# Nanobody mutants against small ribosomal subunit protein uS11

Target, uS11: MAKEIKKTLNTGRIYITASFNNTLVTITDQNGQVMFWGSTGLSGFKGARKSTPYAATTAIENAVKKAKEAGLTSVQVFIKGPGAGRDAVLGVVRSQGLKVTSLADISPMAHNGPRPSKRRKGK

Starting nanobody, numbered sequentially along the chain: EVQLVESGGGLVQPGRSLTLSCAASGFTFSSYEMGWYRQAPGKQRELVAAIEGSNTFYADSVKGRFTISRDNAKNSIYLQMNSLRPEDTALYYCAAQSTKGVNLYWGQGTQVTVSS

Predicted structure:
């Protein structure tokens, strides 16, 4: 017998793991119980295309759509890693009509050696 | 009644292989994404690998070592785990989510222990 998780969810958490190779989206309730997942690979992208902003946007949109059908209206967003999904998530979540109540970068320790991190001048 | 029945777990030495199986029933198998999660003591449950149709996903920690596959005729998914490491020790859950609905189902889990 499988344990069914009832998927009525008004407030939840979105975890984005944005590696260089792929974007994983996990949507949980407030206690961390996984309710929905998606990824660029599961969205049909292959090879280098899995690391693109378009693929990340698609994966996040698909997972968020499922969560909205369960009643999701409000989320905390947690982002880990440097990949393309890092930049896409807020645009997608807001375009889908979700309220973002907090945003956190939970990436592991970055390259914080004695020298400054990479800077981009201008844009 | 939906059923997800995992099997194939056990105690193995580092560097060895195991194959996990998950037999599914009670739903239209082709309409669900299937996957493997694992949970080590004191840690959150994490997605290891997932499959929908021919599309796959692997966590970075297992990519190149683990392979997920699907047999629609047997309503089953499999996880081939090669080059096992002690950090792969966990309870492995089969999971199924509807591609068009809001249903999520979990199996009871099968224990994998990698130890000398």
């Amino acid at each position: 017998m499988a344990k069914e998780i009832k998927k009525t969810l008004n407030t939840g958490r979105i975890y984005i793991t944005a590696s260089f190779n792929n974007t994983l989206v996990t949507i949980t309730d407030q206690n961390g119980q996984v309710m929905f997942w998606g990824s660029t690979g599961l969205s049909g992208f292959k090879g280098a295309r899995k690391s693109t902003p378009y693929a990340a946007t698609t994966a996040i949109e698909n997972a968020v759509k499922k969560a909205k059908e369960a009643g999701l209206t409000s989320v905390q967003v947690f982002i880990k890693g440097p990949g393309a999904g890092r930049d896409a998530v807020l645009g997608v979540v807001r375009s889908q009509g979700l309220k973002v109540t907090s945003l956190a970068d939970i990436s592991p320790m970055a390259h914080n050696g004695p020298r400054p991190s990479k800077r981009r001048k201008g844009k | 009644e939906v059923q997800l029945v995992e099997s194939g777990g056990g105690l193995v030495q580092p560097g060895r292989s195991l194959t996990l199986s998950c037999a599914a029933s009670g739903f239209t198998f082709s309409s669900y994404e299937m996957g493997w999660y694992r949970q080590a003591p004191g840690k959150q449950r994490e997605l290891v690998a997932a499959i929908e149709g021919s599309n796959t996903f692997y966590a970075d920690s297992v990519k190149g070592r683990f392979t997920i596959s699907r047999d629609n005729a047997k309503n089953s998914i499999y996880l081939q785990m090669n080059s096992l490491r002690p950090e792969d020790t966990a309870l492995y859950y089969c999971a199924a989510q509807s591609t068009k609905g809001v249903n999520l189902y979990w199996g009871q889990g099968t224990q994998v222990t990698v130890s000398s």

Every structure and binding outcome here was computed, and none came from a measurement.

## The CDR loops around target W37

The first mutant combined Q97Y, L104N and Y105R in CDR3. In the starting design, which was the initial reference, Q97 lay against target W37 and hydrogen-bonded to its backbone. L104 touched target I5, M35 and W37 and shared a backbone hydrogen bond with I5, while Y105 rested on target A2 and E4.

Under these mutations, predicted binding was worse. No reliable pose emerged to show new contacts. Replacing leucine with polar asparagine in a hydrophobic patch was a plausible cost, although no mutation was isolated.

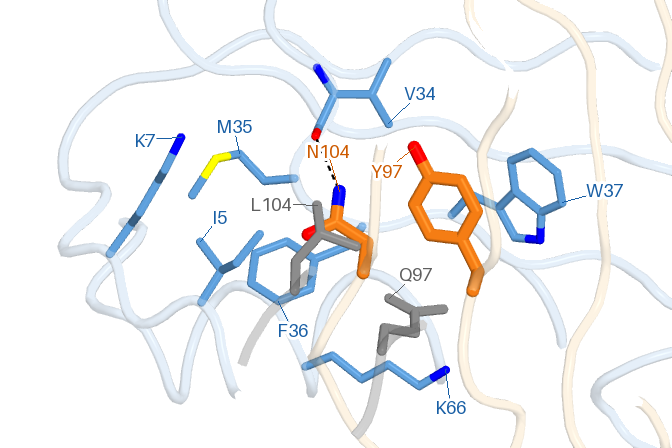
L104N and Q97Y, with old side chains in gray, new ones in orange and target residues, including I5, M35 and W37, in blue. Here and below, any dashes link polar atoms that lie close in one sampled model; the text counts only contacts that most of the models share.

Next came E52W in CDR2 and A96F in CDR3, where the original residues grazed target L42 and W37, respectively. Carrying both, the binder was predicted to bind worse than the reference. It could not be placed on the target with confidence, so crowding by the larger aromatic side chains remained a guess.

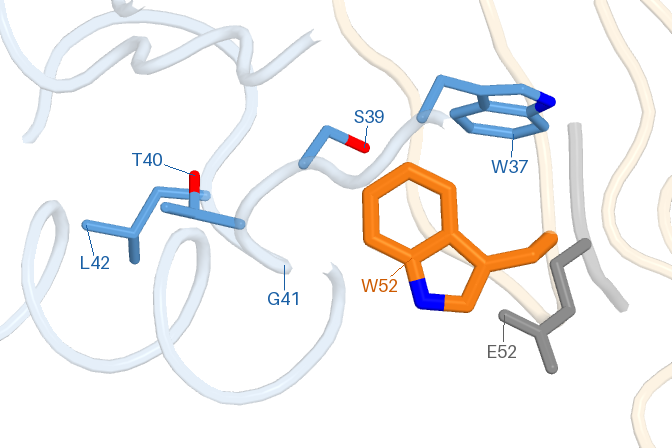
E52W with target W37 and S39 through L42.

## CDR2 and the surface around target N22, S39 and L42

F57D and A59T were made together in CDR2 of the starting design. F57 had covered target N22, L24, S39 and L42, whereas A59 had no stable contact. Once the pair was introduced, the nanobody became a far tighter binder in the model, and this mutant became the reference.

D57 hydrogen-bonded to target N22, S39 and the G41 backbone, formed a salt bridge with target K50 and still touched L24. T59 only brushed target T17 and L24. In the framework, Y37 and Q44 gained hydrogen bonds to target T26 and Y15, respectively. Losses included the salt bridge from binder E33 to target K66 and the hydrogen bond from binder D60 to target S19. Aspartate probably satisfied polar groups that a phenyl ring could only cover, though this mutant did not separate its effect from that of T59.

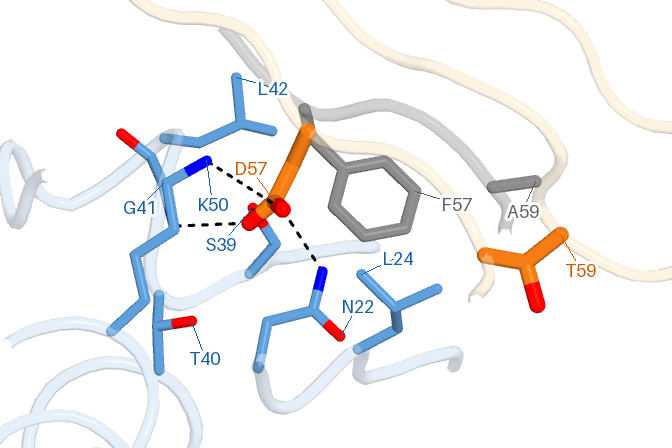
F57D and A59T with target N22, L24, S39, G41 and K50.

D57S then replaced only that aspartate, which had linked target N22, S39, G41 and K50. The prediction was that, should serine take its place, recognition would deteriorate. S57 kept just the hydrogen bond to target S39. The binder's T56 backbone also let go of target K50, although E33 regained its salt bridge. A small polar group was apparently insufficient without the carboxylate's charge and ability to accept several hydrogen bonds.

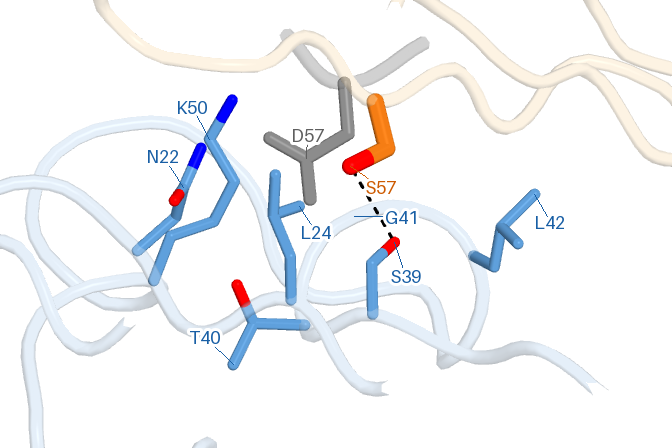
D57S with target N22, S39, G41 and K50.

Another CDR2 mutant combined N55Q, D57E and Y58L. In the reference, N55 hydrogen-bonded to target K46, D57 held its polar network, and the Y58 backbone bonded to target N22. This set was flagged in the modelling as probably looser than the reference.

Q55 lost the bond to target K46 and only skimmed G41 through G44, while L58 preserved the backbone bond. E57 kept the salt bridge but no longer hydrogen-bonded to target S39. The longer side chains at 55 and 57 may have misplaced their polar ends, but a cost from Y58L could not be excluded.

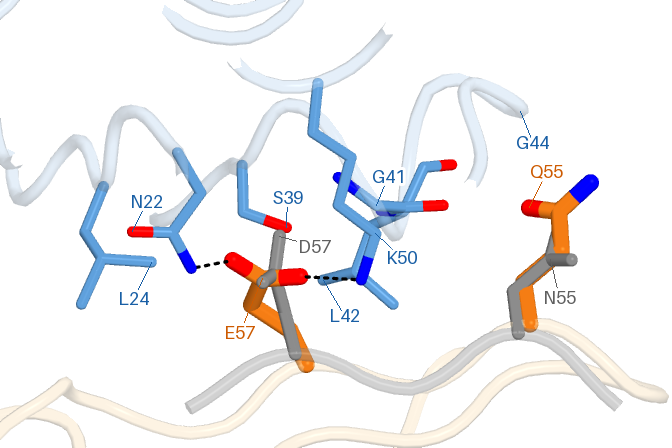
D57E and N55Q with target N22, S39, G41, G44 and K50.

N55G and D57L were combined with T99Q in CDR3. These replaced the asparagine bonded to target K46, the aspartate paired with target K50 and a threonine in faint contact with target K66. If given all three, the binder was expected to bind far worse. No dependable pose was obtained. Leucine resembles aspartate in shape, but its side chain forms neither hydrogen bonds nor salt bridges, which made D57L the leading suspect.

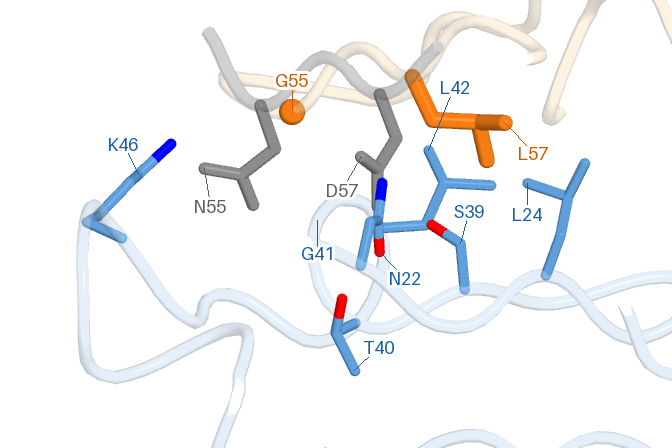
D57L and N55G with target N22, S39, G41 and K46.

A50L enlarged a CDR2 residue that had touched only target L42. Under this mutation, computed binding was better, and L50 joined D57 and T59 in the reference.

The leucine reached both target W37 and L42, probably filling hydrophobic space that alanine left open. Binder E33 gained contact with target L42 and recovered its salt bridge to K66, and binder D60 again bonded to target S19. Binder Q97 lost its bond to the target W37 backbone.

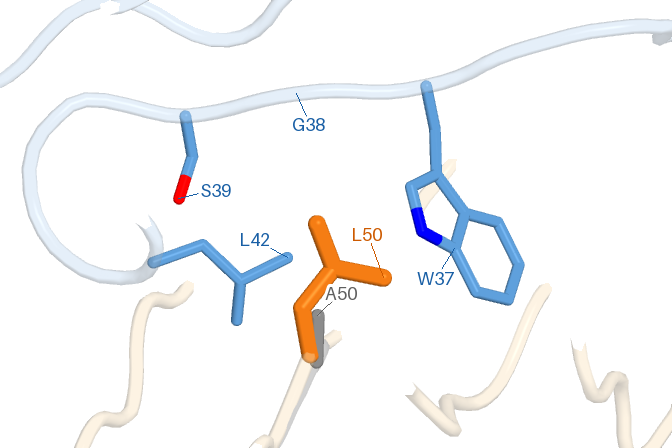
A50L with target W37, G38, S39 and L42.

## The hydrophobic strand from target V34 to W37

L104W altered the CDR3 leucine, which in this reference lay against target M35 and W37. Carrying tryptophan, the binder was predicted to bind worse than the reference. W104 spread across target V34, M35, F36 and W37 and hydrogen-bonded to the M35 backbone. These added contacts did not explain the decline, though the bulky indole may have been awkward to accommodate.

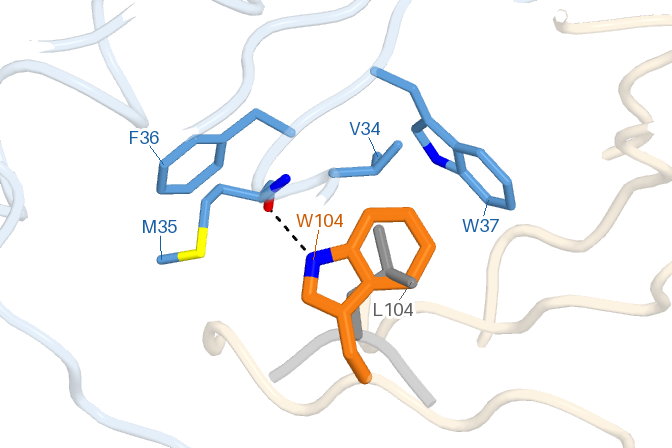
L104W with target V34, M35, F36 and W37.

L104F put a smaller ring in place of the same leucine beside target M35 and W37. Once it was introduced, the modelled binder became neither appreciably tighter nor weaker, and leucine stayed. F104 touched target I5, V34 and W37 and made a backbone hydrogen bond with I5. The site seemed to tolerate a moderate increase in hydrophobic bulk without rewarding it.

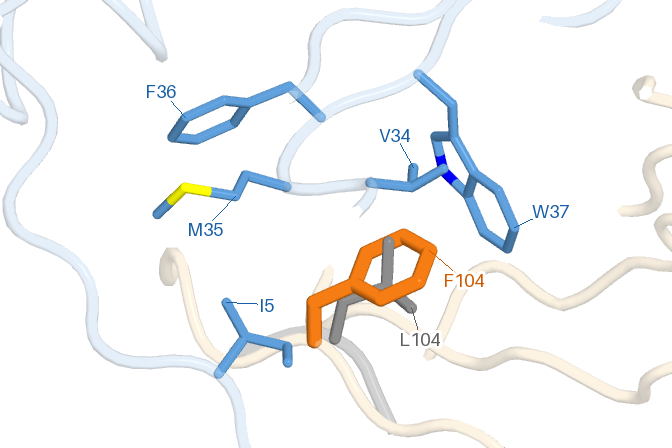
L104F with target I5 and V34 through W37.

The next mutant joined the reversion L50A to T56A in CDR2 and N103D in CDR3. L50 had spanned target W37 and L42, T56 had bonded through its backbone to target K50, and N103 had grazed target I5. Should all three be made, the calculation indicated, recognition would deteriorate.

A50 reached only target L42, and binder E33 lost its packing against target W37 and L42. A56 retained the backbone bond, and D103 lightly touched target K7. New hydrogen bonds from binder Q97 and S98 evidently did not compensate. Loss of the leucine was the likeliest cause, given the result for A50L alone.

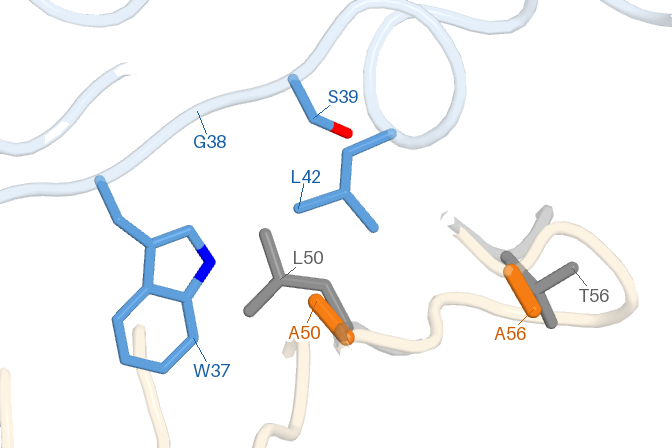
L50A and T56A with target W37, G38, S39 and L42.

## CDR3 by the target's N-terminus and CDR2 by target K46 and K50

V102P changed a CDR3 residue that scarcely met target K7. It was flagged as probably indistinguishable from the reference in predicted binding and was not kept. P102 settled against target F36, a contact that apparently brought little net benefit.

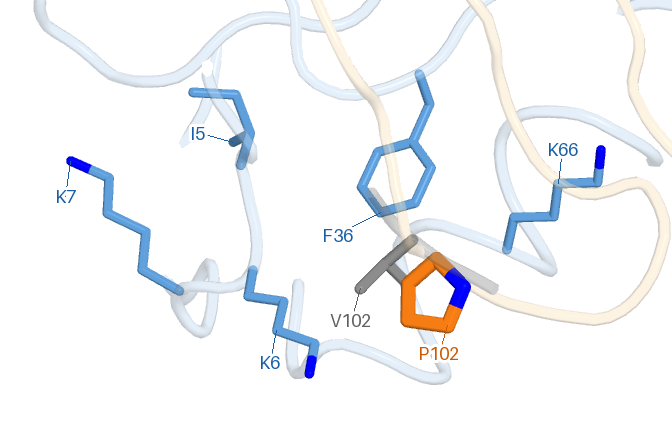
V102P with target K7, F36 and K66.

N103D was then made alone, at the residue that brushed target I5. If given this mutation, the binder was expected to bind about as before, and the reference stood. D103 sat near target E4, another negative charge. Any repulsion seemed to matter little, perhaps because the position was only loosely engaged.

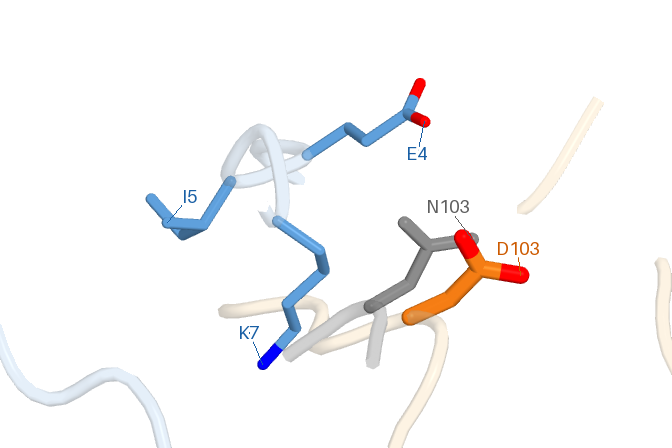
N103D with target E4, I5 and K7.

D57E was also made alone. The aspartate had hydrogen-bonded to target N22, S39 and the backbones of T40 and G41, besides pairing with target K50. Under D57E, predicted binding was far worse.

E57 retained nearly all those interactions, although its bond to target T40 was no longer to the backbone. The contacts therefore did little to explain so large a loss. Fitting an extra methylene into the same network may have strained the side chain or loop.

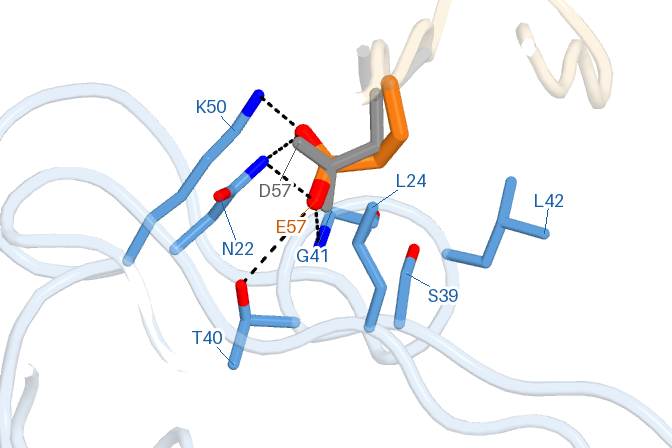
D57E with target N22, S39, T40, G41 and K50.

M34K in CDR1 was combined with V102T and N103D in CDR3. The original residues made only glancing contact with target W37, K7 and I5, respectively. Carrying these three, the binder was predicted to bind better than the reference and replaced it.

K34 and T102 remained as marginal as their predecessors, and D103 again lay near target E4. Elsewhere, binder Q44 gained a hydrogen bond to the target G32 backbone, and the binder's S54 backbone gained one to target K46. The benefit may have been indirect. N103D alone had been neutral, but the roles of M34K, V102T and the combination were unresolved.

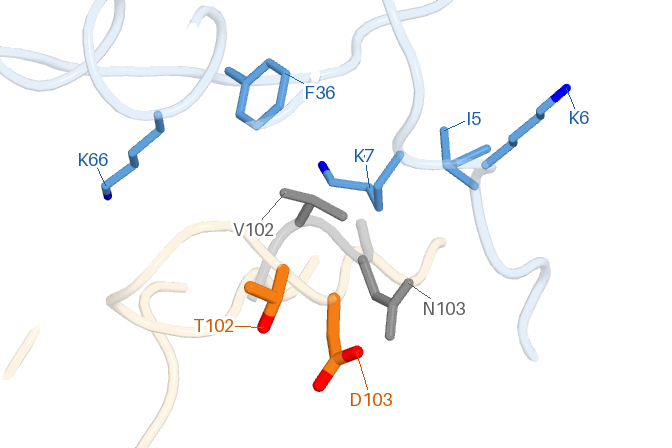
N103D and V102T with target I5, K7 and F36.

N55S shortened the CDR2 side chain that hydrogen-bonded to target K46. Once serine was introduced, computed binding was neither clearly tighter nor weaker, so N55 was retained. S55 only skimmed target G41, L42 and K46, and the bonds from binder S54 to target K46 and binder D60 to target S19 disappeared. Those bonds appeared dispensable here, possibly because water could replace them.

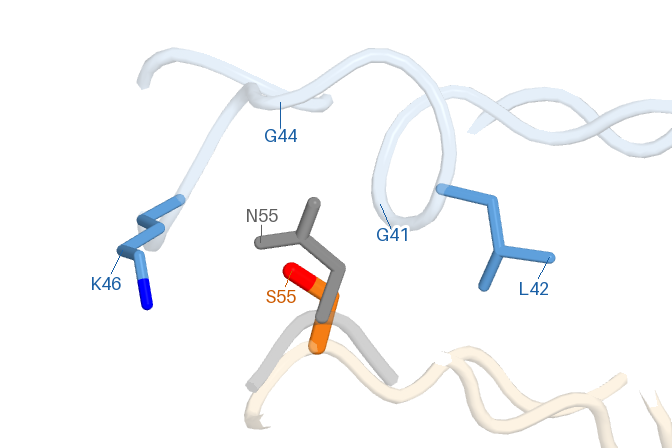
N55S with target G41, L42, G44 and K46.

S54F in CDR2 was paired with L104F. The S54 backbone had bonded to target K46, while L104 in this reference touched target I5, M35 and W37 and shared a backbone bond with I5. Should both be made, recognition was predicted to deteriorate.

F54 kept only a faint contact with target K46, and binder Q44 lost its bond to target G32. F104 preserved the leucine's contacts and added target V34 and F36. Binder T102 also reached F36, and binder D103 formed a salt bridge with target K7. Since L104F had been neutral alone, S54F was the likelier liability, although that comparison involved an earlier reference.

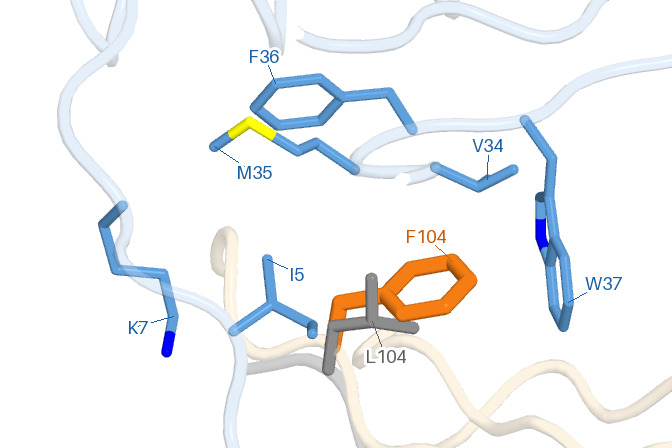
L104F with target I5, K7 and V34 through W37.

## The whole interface

The best design carried M34K, A50L, F57D, A59T, V102T and N103D. Its interface was confidently modelled, and it was predicted to bind far better than the starting nanobody.

Best design: EVQLVESGGGLVQPGRSLTLSCAASGFTFSSYEKGWYRQAPGKQRELVALIEGSNTDYTDSVKGRFTISRDNAKNSIYLQMNSLRPEDTALYYCAAQSTKGTDLYWGQGTQVTVSS

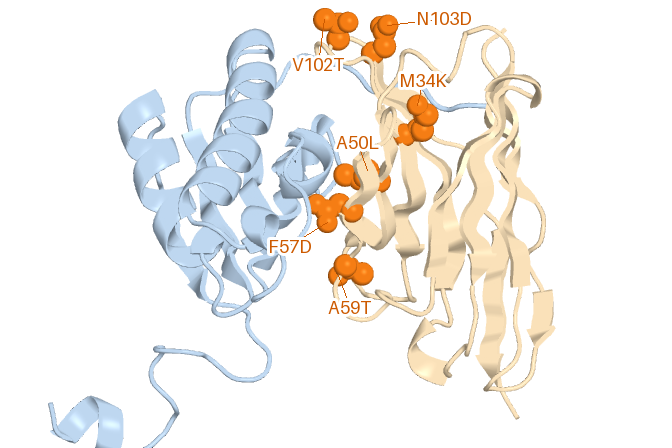
The whole final complex, with the target in pale blue, the binder in pale orange and side chains that differ from the start as orange spheres.

Above all, the predictions favored aspartate at binder position 57, where a short acidic side chain joined target N22, S39, K50 and the T40 and G41 backbones. They also favored leucine over alanine at position 50, giving enough hydrophobic reach to span target W37 and L42. Binder E33, Y37, A95, Q97 and L104 completed the packing around target W37, while the backbones of binder L104 and W106 paired with target I5 and K3. Position 104 suited a moderately sized hydrophobic residue, either leucine or, as a single mutation, phenylalanine. Positions 55, 102 and 103 allowed some variation.

The predictions argued against serine or even glutamate at 57, and against tryptophan at 104. Less certainly, since the evidence came from combined mutations, they disfavored hydrophobic residues at 57, asparagine at 104 and large aromatics at 52, 54 and 96. Overall, they favored side chains of well-matched length and chemistry over those that simply touched more of uS11.